Researcher: The target is peptidyl-tRNA hydrolase from mosquitoes (Culicidae), possibly a single domain of it: MNLLKSVVKAVAGPTKMVLVVRSDLGLKKGKIASQCAHAAVMCYVRSASVNESMLKRWLVQGQPKIVVKVDDLEGMERIAELAAEKKVVAEIVRDAGRTQVQSGTETVLGLGPDSAEVIDSLAGHLKLM

The starting binder is a nanobody: QVQLQESGGGLVQAGGSLRLSCTTSGRTSDIRSISWFRQAPGEEREFVGAIFLRSGRTYYADSVKGRFTISRDNAKNTFYLQMNSLKTEDTAVYYCAALVRYTDITDISSYRYWGQGTQVTVSS

Computed backbone of the complex, before any changes:
Amino acid sequence: MNLLKSVVKAVAGPTKMVLVVRSDLGLKKGKIASQCAHAAVMCYVRSASVNESMLKRWLVQGQPKIVVKVDDLEGMERIAELAAEKKVVAEIVRDAGRTQVQSGTETVLGLGPDSAEVIDSLAGHLKLM
Amino acid sequence: QVQLQESGGGLVQAGGSLRLSCTTSGRTSDIRSISWFRQAPGEEREFVGAIFLRSGRTYYADSVKGRFTISRDNAKNTFYLQMNSLKTEDTAVYYCAALVRYTDITDISSYRYWGQGTQVTVSS
Repeated sequence: MNLLKSVVKAVAGPTKMVLVVRSDLGLKKGKIASQCAHAAVMCYVRSASVNESMLKRWLVQGQPKIVVKVDDLEGMERIAELAAEKKVVAEIVRDAGRTQVQSGTETVLGLGPDSAEVIDSLAGHLKLM
Repeated sequence: QVQLQESGGGLVQAGGSLRLSCTTSGRTSDIRSISWFRQAPGEEREFVGAIFLRSGRTYYADSVKGRFTISRDNAKNTFYLQMNSLKTEDTAVYYCAALVRYTDITDISSYRYWGQGTQVTVSS
């Protein structure tokens, strides 16, 4: 069983999901964690509908996720636009307004899951959180 | 809650030009892109091009690149499709559609809000 999963992983190439956090909001660690979790769930749900084969590859590979930061909303939305052009799942989390940010504030962009190559073309230049 | 209305369709000779309009109303603050699709008789709707409202960036299907241009007039909530060097294969009903979530801009299932369509006929 593990050998078959390893063979599929090597042939299909690596996958990942990237969670892009706005560094300009000054979110505390707990909020970042919860918003990233929300983005990951939204990406999962969307991918199950529109990219099920890629989702299954990512699940088999252990659901690799990377958290990165972007300077502001303009930078985050530019990446989301590029993802839409490349047909990569992109989900924006909006905060419910229970903490220091205004209700509806766009906090995290989730990308994928997709091939690591495609994800890197969108967000590979961003620094890790 | 978003309404879209196309206008400007008509009959034009091959090699000619035509400009379509898409007027938006209702809850337009959620719109991420305005896109154009077209449908020839017996065919499925196909993507023509899109404009992203925040950045102003445009994206076009290969079949229309260099001939079609999308632009925006914010004062009237109106979007234009300028069609130049028209060919008979451009004959179709043209639809504008609104994208409210970042997703595949070329897939008709990504779009919740559509106009009624305007006929463009390119004669040889």

Where do they meet?

Modeller: The site centres on a helical stretch of the target bearing Glu77, Ala80, Glu81, Ala84 and Glu85. Around it lie Arg46 on another helix, Glu91, Ile92 and Arg94 on a strand, and Lys87 and Glu106 in loops. Numbering is sequential along each chain, without an antibody scheme. Structures and binding effects alike are predicted from modelled interfaces, not measured.

Researcher: In the first round, is binding lost with R101K?

Modeller: No, it's predicted to be preserved. In the binder's CDR3, lysine does what Arg101 does, forming a salt bridge with target Glu91 while resting against the like-charged Arg46. The starting design remains the running best.

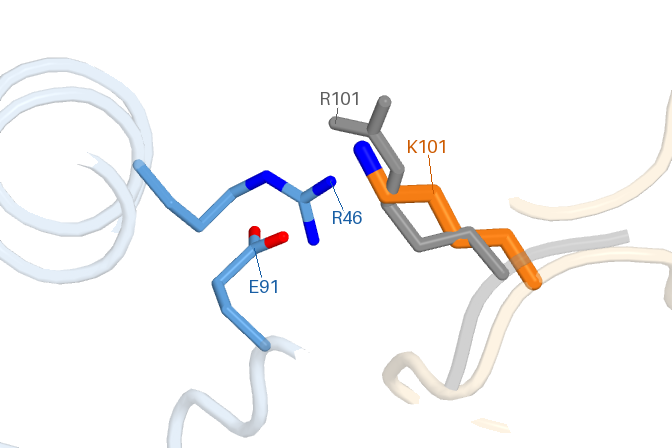
R101K beside target Arg46 and Glu91, with the old side chain gray, the new one orange and target residues blue. Only one of the repeated predictions is pictured each time, with dashes for its possible hydrogen bonds; the text follows the consensus of the predictions, so the two can differ.

Researcher: True or false: D104K makes the nanobody a weaker binder.

Modeller: True, it's predicted to be far weaker. Asp104 in CDR3 lies against target Lys87, so a lysine there may be repelled. The variant can't be placed reliably on the target, which leaves that explanation uncertain.

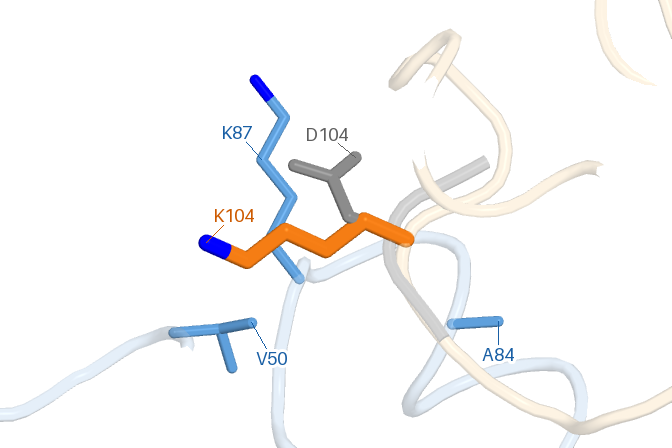
D104K with target Val50, Ala84 and Lys87.

Researcher: Would you expect R32K to destabilise the complex?

Modeller: No, its stability likely stays about the same. Arg32 in CDR1 pairs with target Glu106, whereas lysine pairs with Glu77, and both sit near target Arg94. One salt bridge seems to substitute for the other, and the arginine stays.

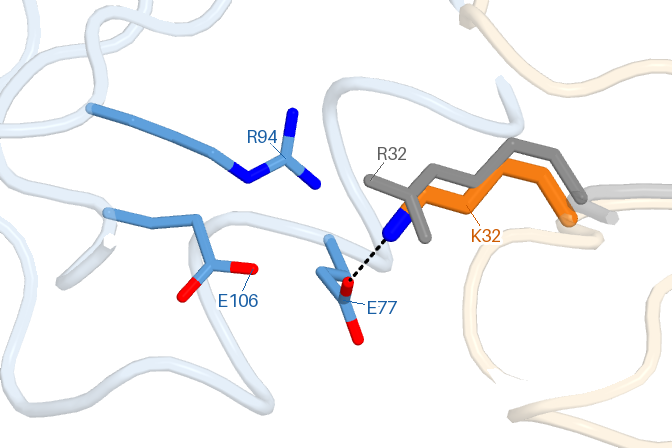
R32K among target Glu77, Arg94 and Glu106.

Researcher: Is the Y102H variant a stronger binder?

Modeller: No, it's modelled as weaker. Tyr102 in CDR3 lies across target Ala80, Glu81 and Ile92, spanning helix and strand. Histidine keeps only Ala80 of these and adds a hydrogen bond to Glu77, which apparently can't repay the lost packing.

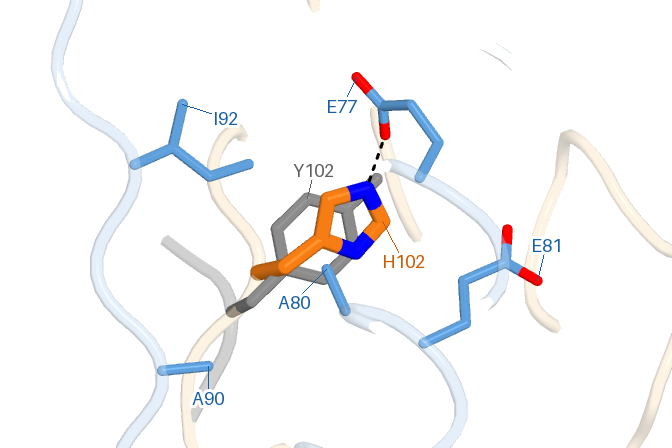
Y102H with target Glu77, Ala80, Glu81 and Ile92.

Researcher: Is binding lost with I105Q?

Modeller: No, it's expected to hold. Ile105 in CDR3 touches target Ala84, while glutamine finds no lasting partner. Binder Ser55 gains a backbone hydrogen bond to target Glu81, which may compensate. The mutation isn't carried forward.

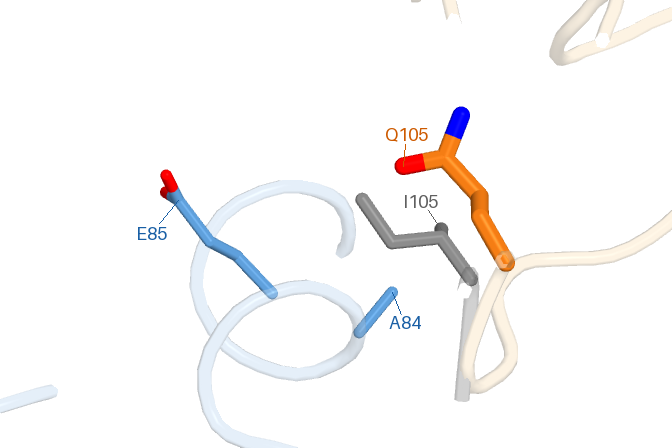
I105Q beside target Ala84 and Glu85.

Researcher: True or false: R101D weakens binding.

Modeller: True, predicted binding weakens. Aspartate forms a salt bridge with target Arg46, but gives up arginine's packing there and its bridge to Glu91. Since lysine is tolerated, a long, positive side chain seems to suit this position better.

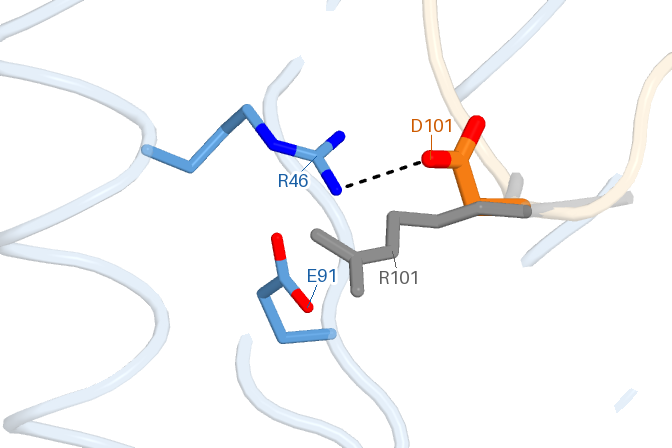
R101D with target Arg46 and Glu91.

Researcher: Would you expect Y102A to destabilise the complex?

Modeller: Yes, it's likely destabilised severely. Alanine removes the ring that covers target Ala80, Glu81 and Ile92, and no trustworthy bound arrangement emerges. Together with the histidine result, this suggests the patch needs a broad side chain.

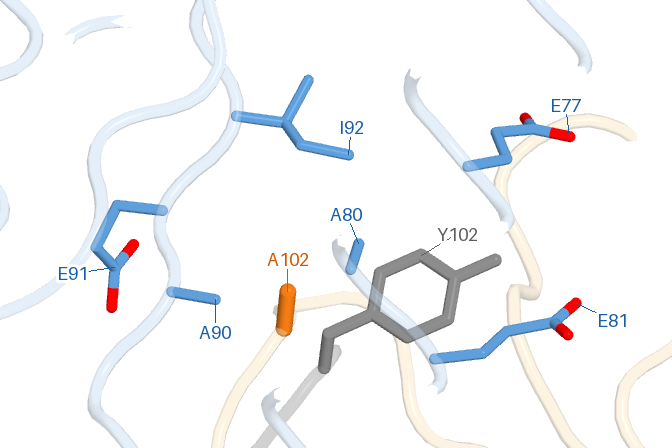
Y102A with target Ala80, Glu81, Ile92 and their neighbours.

Researcher: Is the R57G variant a stronger binder?

Modeller: No, it's computed to be weaker. Arg57 in CDR2 forms a salt bridge with target Glu85, and glycine makes no stable contact. Losing that pair probably accounts for the decline, though glycine may also loosen the loop.

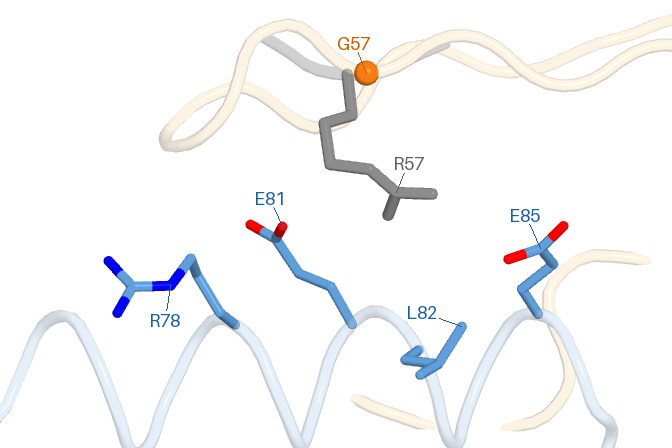
R57G near target Arg78, Glu81, Leu82 and Glu85.

Researcher: Is binding lost with R32S?

Modeller: Yes, predicted binding declines. Serine avoids the like charge of target Arg94, but loses the bridge to Glu106 and picks up nothing lasting. Unlike arginine or lysine, it presumably lacks the reach and charge to engage a glutamate.

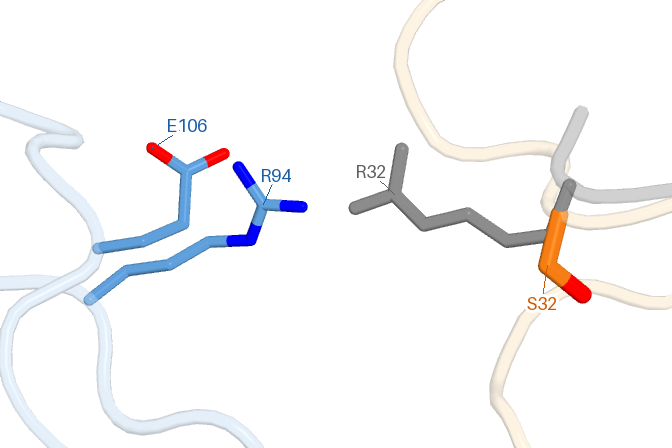
R32S with target Arg94 and Glu106.

Researcher: True or false: T103R makes the nanobody a weaker binder.

Modeller: False, it's predicted to become far stronger. Thr103 in CDR3 only grazes target Ala84, whereas arginine reaches Glu91 for a salt bridge and lies against Arg46. Arginines can stack despite their shared charge, and the new contacts apparently outweigh any repulsion. This variant becomes the running best.

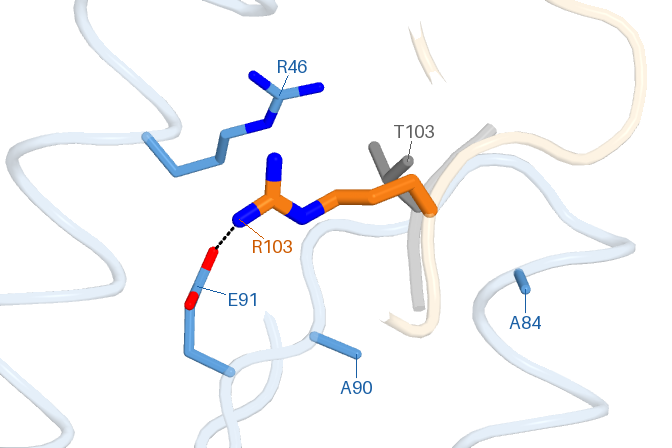
T103R among target Arg46, Ala84, Ala90 and Glu91.

Researcher: With T103R in place, would you expect T106V to destabilise the complex?

Modeller: Yes, it's likely destabilised. In the running best, Thr106 in CDR3 hydrogen-bonds to target Lys87. Valine has a similar shape but no hydroxyl, and merely brushes the lysine, so the hydrogen bond probably matters.

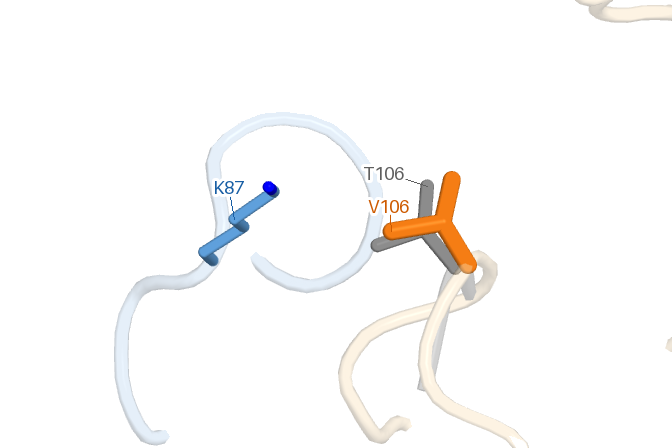
T106V beside target Lys87.

Researcher: Does adding F52Y to the running best give a stronger binder?

Modeller: No, it's predicted to bind about as well. Phe52 in CDR2 sits against target Glu81 and Ala84, and tyrosine keeps only Glu81. Binder Arg57 and Tyr59 gain polar contacts with target Glu85, as does binder Ser110 with target Arg46, but binder Ile105 loses its hold on target Ala84 and Glu85. These shifts seem to cancel, and the mutation isn't kept.

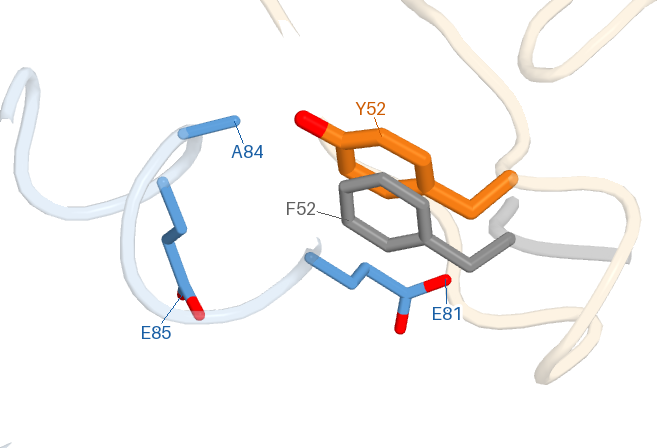
F52Y with target Glu81, Ala84 and Glu85.

Researcher: Is binding lost with Y102H now that the binder carries Arg103?

Modeller: Yes, predicted binding falls sharply. Histidine hydrogen-bonds to target Glu77 and touches Ala80 and Glu81, but again loses tyrosine's contact with Ile92. Binder Arg54 also loses its salt bridge to target Glu77. New contacts from binder Phe52 and Arg57 to target Glu85 apparently can't compensate.

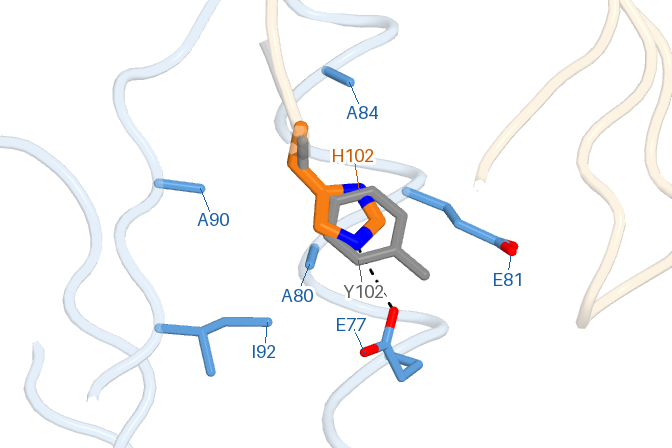
Y102H among target Glu77, Ala80, Glu81, Ala84 and Ile92.

Researcher: True or false: R57E weakens the running best.

Modeller: False; its computed binding barely shifts. Here binder Arg57 lies against the like-charged target Arg78, with no bridge to Glu85, and glutamate makes no persistent contact. That may be why replacing the arginine costs less than in the glycine round. The running best is unchanged.

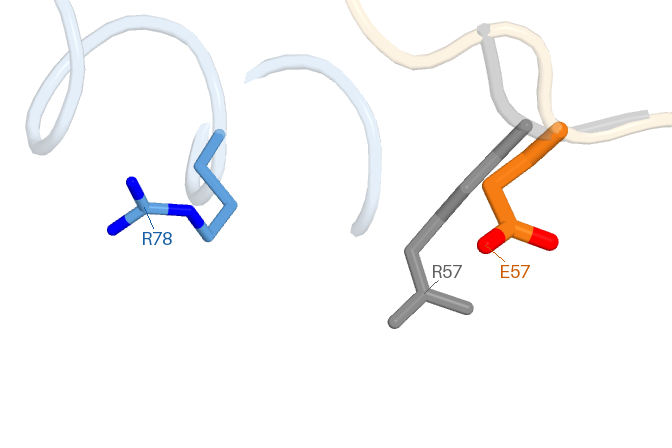
R57E beside target Arg78.

Researcher: Would you expect D104Q to destabilise the complex?

Modeller: Yes, it's likely much less stable. Binder Asp104 now forms a salt bridge with target Lys87. Glutamine still touches that lysine, and adds packing with target Val89 and a hydrogen bond to Arg46, but is neutral. Alongside D104K, this points to the negative charge as the important feature.

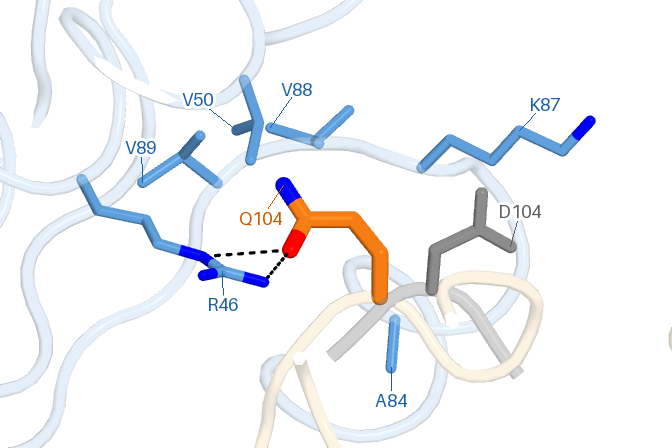
D104Q with target Arg46, Lys87, Val89 and their neighbours.

Researcher: Is the F52W variant a stronger binder than the running best?

Modeller: Yes, it's predicted to be stronger. Tryptophan retains phenylalanine's packing against target Glu81 and Ala84 and, having a ring NH, adds a hydrogen bond to Glu85. Binder Arg57 gains salt bridges to target Glu81 and Glu85, while binder Arg103 loses its bridge to target Glu91. The gains along the helix probably outweigh that loss, and the mutation is kept.

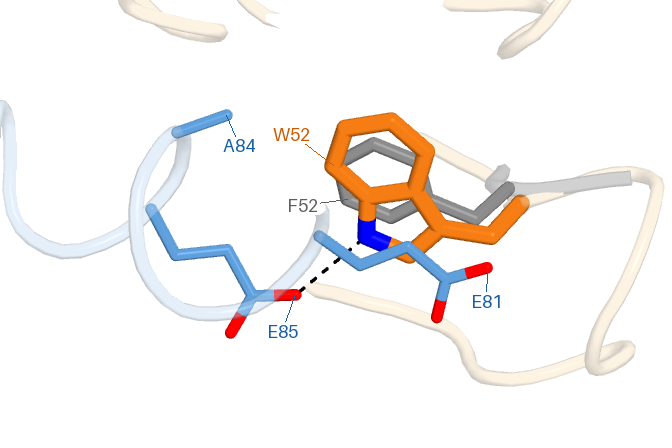
F52W with target Glu81, Ala84 and Glu85.

Researcher: Which design is best overall?

Modeller: T103R/F52W, which has a confidently modelled interface and is predicted to bind far better than the start: QVQLQESGGGLVQAGGSLRLSCTTSGRTSDIRSISWFRQAPGEEREFVGAIWLRSGRTYYADSVKGRFTISRDNAKNTFYLQMNSLKTEDTAVYYCAALVRYRDITDISSYRYWGQGTQVTVSS

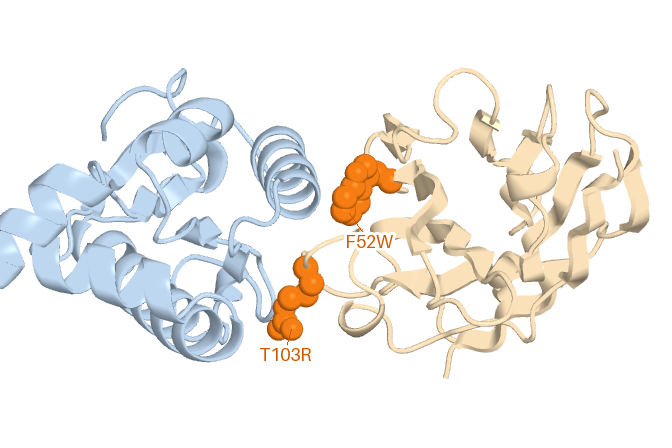
The whole T103R/F52W complex, with the target pale blue, the binder pale orange and the mutated side chains as orange spheres.

Researcher: What does this target want from a binder?

Modeller: The predictions favor large aromatic side chains over the target's helical alanines, surrounded by complementary charges. On the binder, that means Tyr102 spanning target Ala80 and Ile92, and Trp52 covering target Ala84 while hydrogen-bonding to Glu85. Target Lys87 is best met by a negative charge at binder position 104 and a hydroxyl at 106.

They also favor arginine at binder position 103, against target Arg46, although its bridge to Glu91 doesn't persist. Binder positions 32 and 101 suit long, positive side chains, either arginine or lysine. Binder Arg57 seems useful when it reaches the helix's glutamates, while position 105 tolerates glutamine, at least in the starting design.

The changes to avoid in the binder are shrinking Tyr102, neutralising or reversing Asp104, removing the hydroxyl of Thr106, and putting short side chains at 32 or 101, even when doing so relieves an apparent clash of like charges.